Side-chain edits in a minibinder against hydroxyisourate hydrolase

The binder covered a stretch of strands and adjoining loops on hydroxyisourate hydrolase from Pseudomonadota, where nonpolar side chains lay beside histidines and arginines. All structures, and every gain, loss or tie described here, were computed rather than measured.

Target sequence: MATISSHILDSVRGNHAQGIRVDCFRKENADAGAVAPIFSVFADASGRISETVEFDPESDQQFELVFYVAEYFAAFADNVETLQIMPEIVVRVALPEPDTRYHLPLVLSPHSYTLWWSGVPSI

Starting binder, 67 residues: SPYAKQVAIVEHVERATAESEEKLKAAKAELARRGELSKEAVRAAQERLDDEVSERVLPHLRELRQQ

The binder's second helix supplied most of the interface, assisted by the first. Each step edited the template, meaning the best binder so far.

In step 1, Ser54 to Ala was predicted to reduce affinity compared with the template. Ser54, on the second helix, had hydrogen-bonded to target His7 and rested against target Pro105. Losing the hydroxyl may have mattered, but the variant could not be placed reliably.

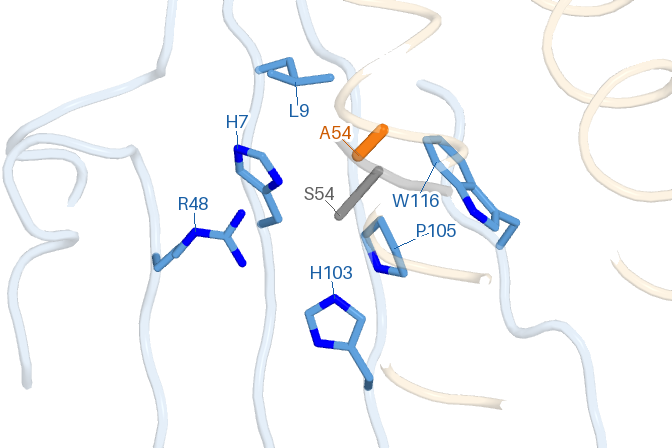
Ser54 to Ala, with the old side chain gray, the new one orange and target residues, including His7 and Pro105, blue. Dashes in these pictures mark polar contacts in a single prediction; the text counts only contacts that most of the models share.

Step 2 examined Arg43 to Lys, Glu47 to Asp and Ser54 to Asn, and the prediction was much weaker binding. The original residues had hydrogen-bonded to target Asp99, Arg101 and His7, respectively. Even similar side chains differ in reach, though no dependable pose showed which bonds suffered.

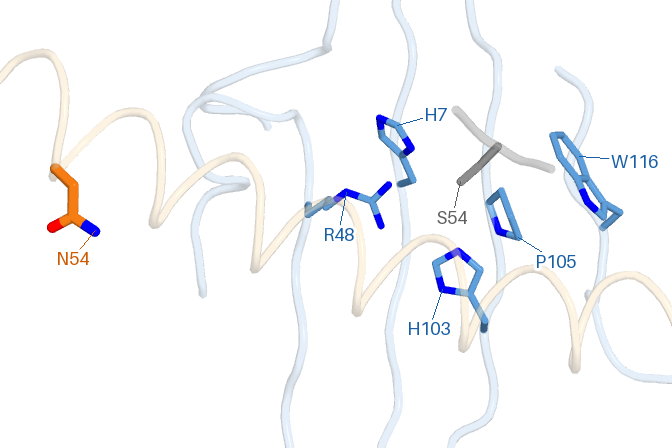
Ser54 to Asn, overlaid on the earlier pose, near target His7 and His103.

Against the template, Arg43 to Ser with Leu61 to His lost on predicted binding in step 3. Leu61 had nestled among target Leu9, Ser11 and Val107, a largely nonpolar patch that may suit histidine poorly. The new pose was uncertain, and shortening Arg43 could also have contributed.

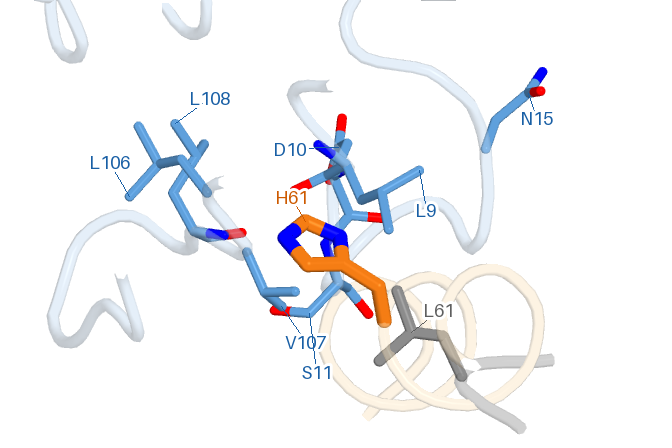
Leu61 to His, overlaid on the earlier pose, near target Leu9, Ser11 and Val107.

The step 4 binder, with Asp51 to Tyr, Glu55 to Arg and Arg65 to Lys, fell far below the template in modelled binding. Both acids had formed salt bridges with target Arg48, and Asp51 also with target Arg101. Lost charge pairing was a plausible cause, although no reliable complex emerged.

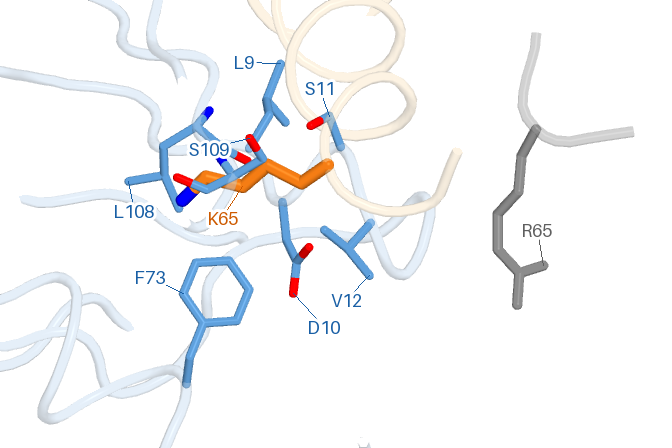
Arg65 to Lys, overlaid on the earlier pose, near target Ser11 and Val12.

In step 5, Arg43 to Leu with Leu58 to Lys was predicted to lower affinity. A leucine side chain cannot repeat Arg43's bond to the target Asp99 backbone, and lysine brought charge where Leu58 had met target Leu9, Asn15 and His16. Either could have hurt, and the binder's placement remained unresolved.

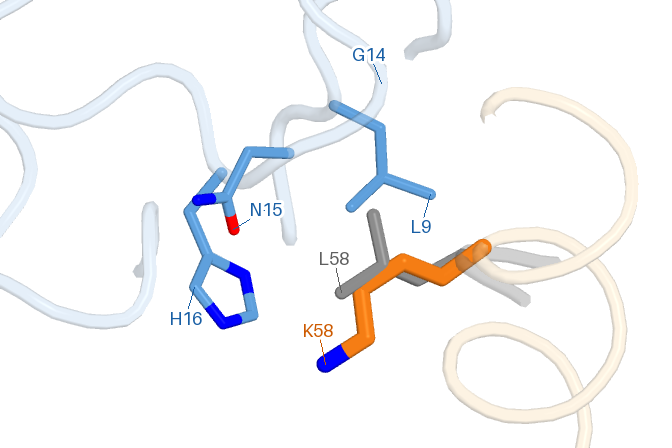
Leu58 to Lys near target Leu9, Asn15 and His16.

Step 6 looked at Ser54 to Glu, and the prediction was stronger binding. Glutamate kept the hydrogen bond to target His7 and added one to target His103, plus a salt bridge with target Arg48. Its length and charge apparently suited this cluster. Nearby, binder Asp50 replaced Asp51 as the salt-bridge partner of target Arg101 and gained a hydrogen bond to target Ser118. This variant became the template.

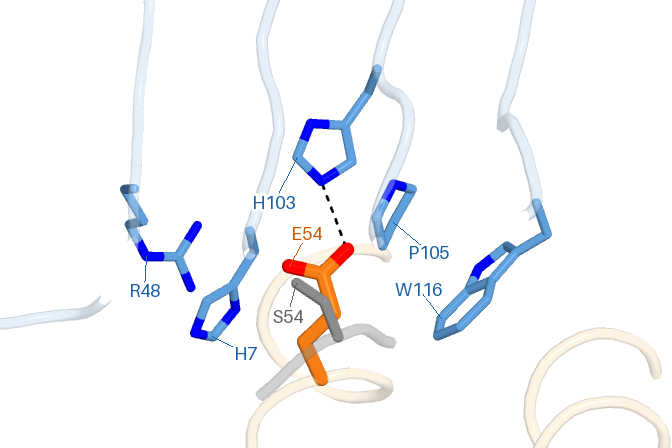
Ser54 to Glu among target His7, Arg48 and His103.

Against the new template, Ile9 to Met, Arg43 to Gly and Glu54 to Tyr lost heavily on predicted binding in step 7. No trustworthy pose resulted. Tyrosine lacks the charge that had engaged target Arg48, glycine may have loosened the helix, and Ile9's contact with target Val107 was also at stake.

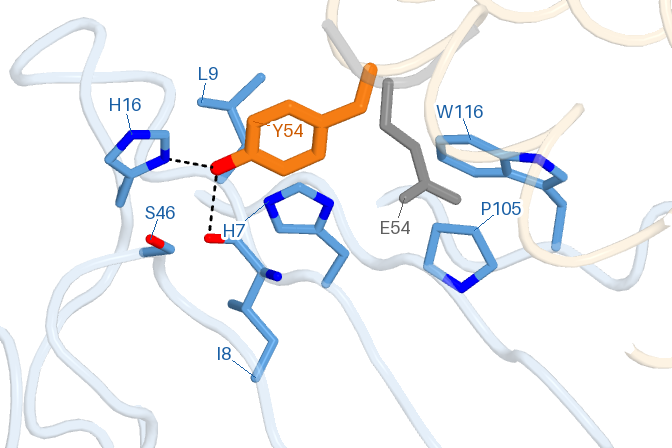
Glu54 to Tyr near target His7, Leu9 and Pro105.

The step 8 binder, with Gln46 to Arg, Glu54 to Met and Leu61 to Val, was predicted to underperform the template. Position 46 shifted from target Gly119 to Pro121. Methionine traded glutamate's polar bonds for packing against target Leu9 and Trp116, while the shorter valine lost target Leu9 and Val107. These losses probably outweighed the new packing.

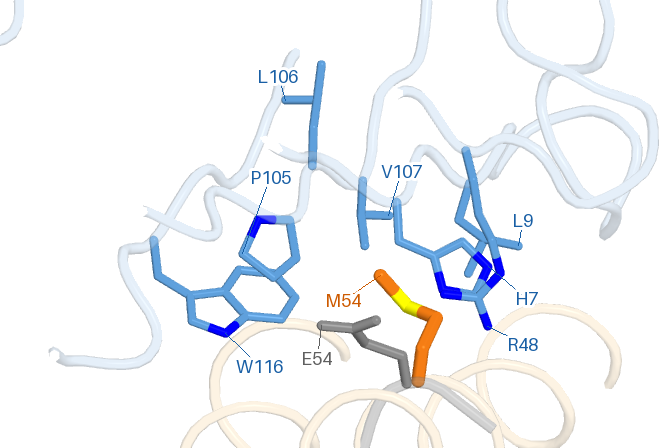
Glu54 to Met near target His7, Leu9 and Trp116.

In step 9, Arg65 to Ala was predicted to leave affinity about unchanged, and the template stood. Arginine had hydrogen-bonded to the backbone of target Val12 and Arg13, whereas alanine only grazed that loop. Those bonds seemed to offer little net benefit.

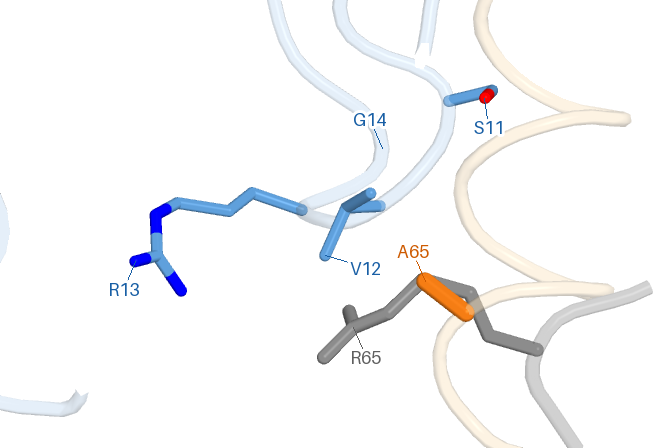
Arg65 to Ala beside target Val12 and Arg13.

Step 10 tested Lys28 to Val with Asp50 to Val, and the prediction was far weaker binding. Position 28, on the first helix, lost its bond to the target Ser122 backbone. Val50 still lay against target His103 but could neither pair with target Arg101 nor hydrogen-bond to target Ser118, suggesting that at least one of the two sites needed polarity.

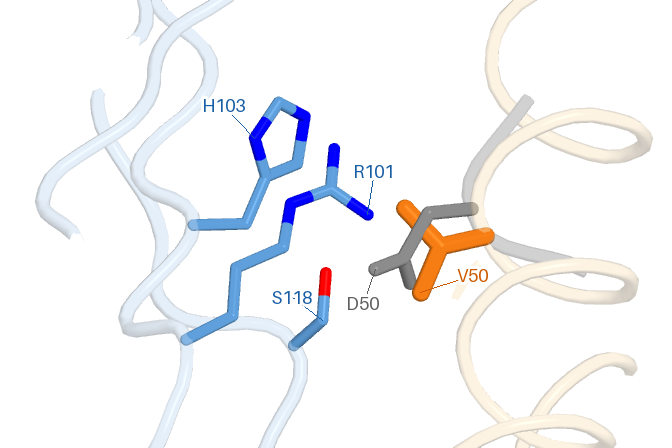
Asp50 to Val among target Arg101, His103 and Ser118.

Against the template, Gln6 to Arg, Lys39 to His and Leu58 to Arg lost by a wide margin on computed binding in step 11. Gln6 had hydrogen-bonded to target Ser112 and Thr114, while Lys39 had scarcely reached the target. Long, charged arginines may have fitted poorly at positions 6 and 58, but the pose was too uncertain to tell.

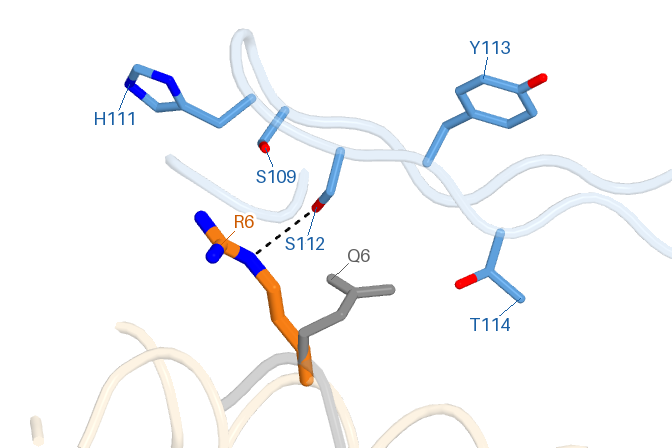
Gln6 to Arg near target Ser112 and Thr114.

The step 12 binder, with Gln46 to Arg and Glu54 to Asp, trailed the template in predicted binding. Arg46 lay against target Ser118 and Pro121. Aspartate kept the bonds to target Arg48 and His103 but lost the hydrogen bond to target His7. Its shorter reach was a possible cause, though the edits were not separated.

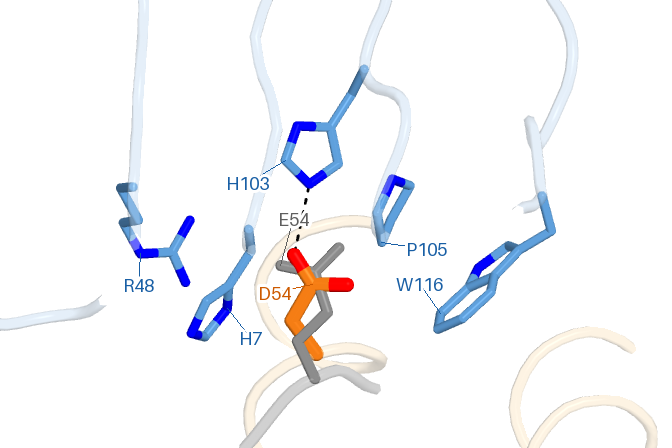
Glu54 to Asp among target His7, Arg48 and His103.

In step 13, Lys28 to Arg, Glu54 to Ala and Leu58 to Phe were predicted to reduce affinity sharply. Alanine removed the carboxylate that had linked the target's histidines and Arg48, and phenylalanine added bulk near target His16. Without a credible pose, each edit's share was unclear.

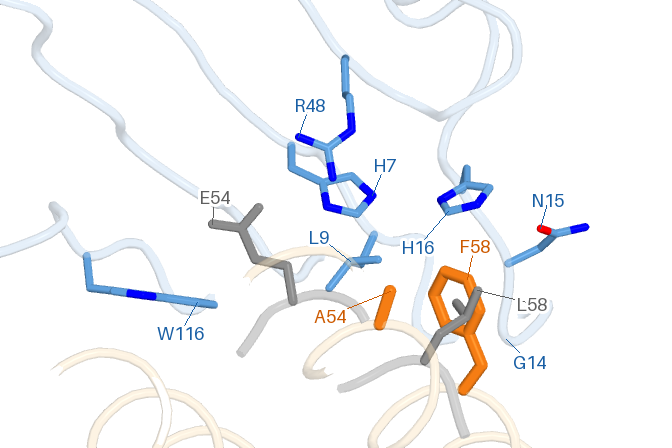
Leu58 to Phe and Glu54 to Ala near target His7, His16 and Arg48.

Step 14 examined Arg65 to His, and the prediction was weaker binding. Histidine retained the backbone bond to target Val12 and lost that to target Arg13. Since alanine had given up both without evident cost, the contacts did not explain this result.

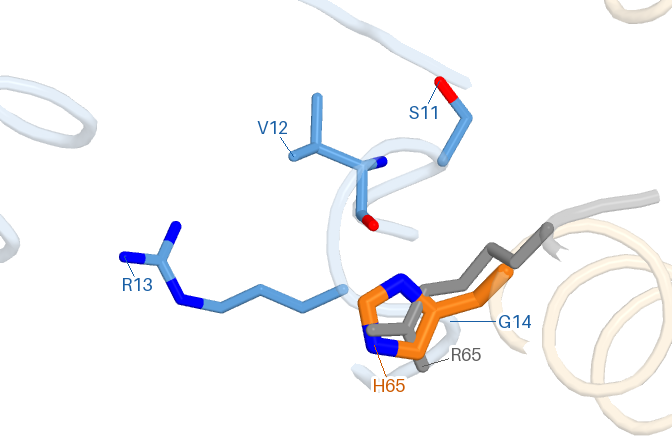
Arg65 to His beside target Val12 and Arg13.

Against the template, Ala32 to Glu, Gln46 to Arg and Arg65 to Ala won on predicted binding in step 15, and all three were carried forward. Arg46 reached target Ser118 and Pro121, and binder Lys28 gained contact with target Ile123, although binder Asp50 lost its salt bridge. Glu32 made no lasting contact, and Ala65 alone had been neutral. Better packing along the target's terminal loop was plausible, but Arg46 was never tested alone and had also appeared in two losing variants.

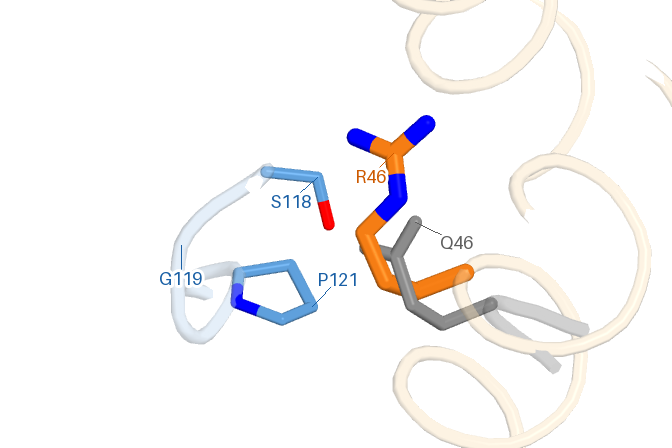
Gln46 to Arg beside target Ser118, Gly119 and Pro121.

The step 16 binder, with Glu54 to Arg, was predicted to bind far less well than this template. It had no well-defined pose. The edit put a larger, positive side chain where glutamate had paired with target Arg48, probably turning attraction into repulsion.

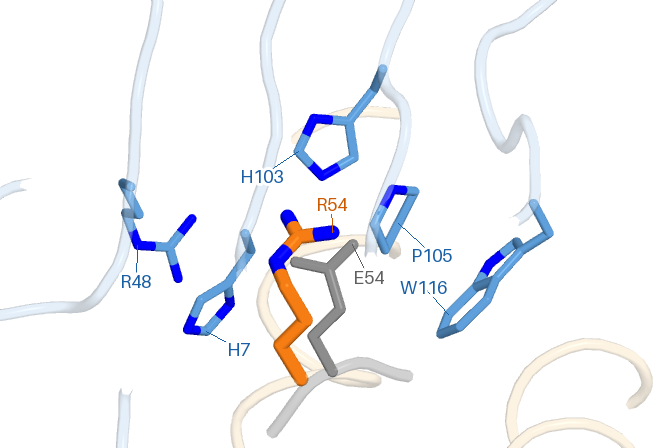
Glu54 to Arg near target His7, Arg48 and His103.

In step 17, Lys28 to His with Arg46 to Lys was predicted to reduce affinity greatly. His28 let go of target Ser122 and Ile123, while Lys46 hydrogen-bonded to target Ser118 but no longer rested on target Pro121. Together they appeared to loosen the hold on that loop.

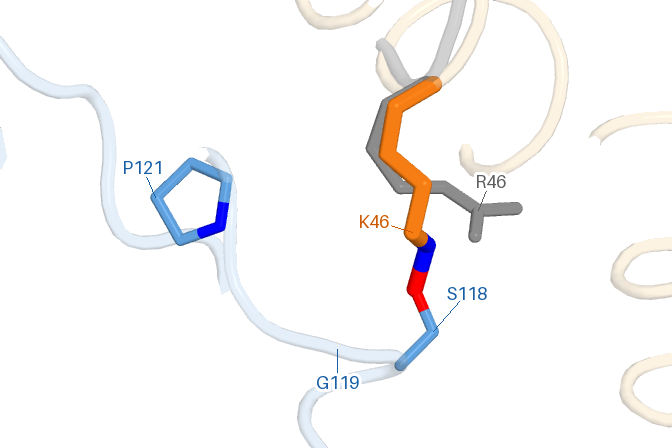
Arg46 to Lys beside target Ser118 and Pro121.

Step 18 looked at Glu21 to Arg, Ala26 to Glu and Arg46 to Ser, and the prediction was reduced binding. Positions 21 and 26 had little or no target contact before or after. The small serine gave up the packing on target Ser118 and Pro121, the most visible candidate for the decline.

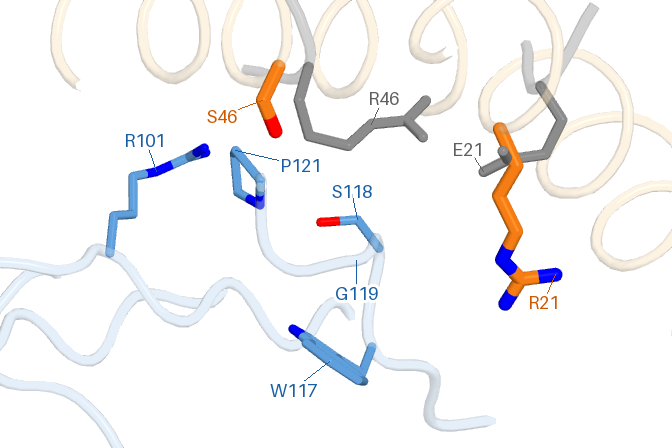
Arg46 to Ser and Glu21 to Arg near target Trp117, Ser118 and Pro121.

Against the template, Ala41 to Gly with Pro59 to Ala won by a wide margin on predicted binding in step 19, and both were kept. Neither second-helix position touched the target consistently, before or after. Binder Lys5 gained a bond to the target Ser11 backbone and binder Ile9 left target Val107, which hardly explained the gain. Removing a proline may have steadied the helix, but neither edit was isolated.

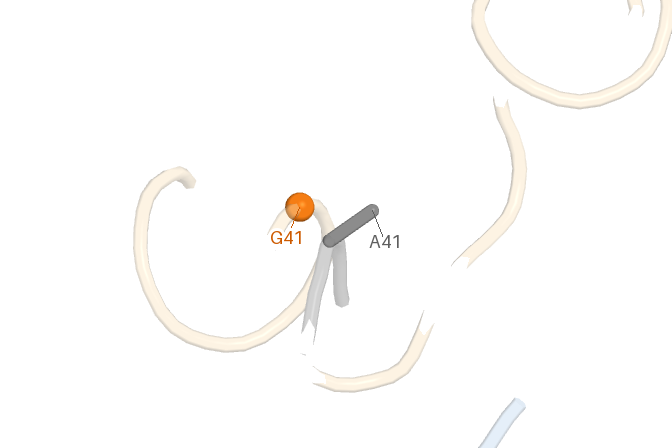
Ala41 to Gly, with no target residue close enough to be drawn.

The step 19 design was the best overall, with predicted binding far better than at the start. It carried Ala32 to Glu, Ala41 to Gly, Gln46 to Arg, Ser54 to Glu, Pro59 to Ala and Arg65 to Ala.

Final binder: SPYAKQVAIVEHVERATAESEEKLKAAKAELERRGELSKEGVRAARERLDDEVEERVLAHLRELAQQ

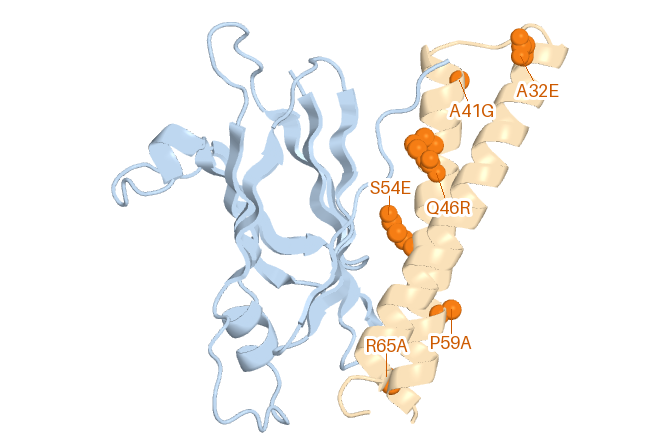
The final complex, with the target pale blue, the binder pale orange and side chains that differ from the start as orange spheres.

Overall, the predictions favored an acidic face on the second helix, most clearly Glu54 against target His7, His103 and Arg48, with binder Asp50 and Asp51 alongside. Evidence from combined edits favored leucines at binder positions 58 and 61, hydrogen-bonding side chains at 6 and 43, and the long Lys28 and Arg46 along the target's terminal loop. Alanine sufficed at position 65, and away from the interface Gly41 and Ala59 were favored as a pair. The predictions argued against arginine at 54 and histidine at 65 and, less directly, against shortening or neutralizing Glu54, removing the neighboring acids, or placing positive charge at 58.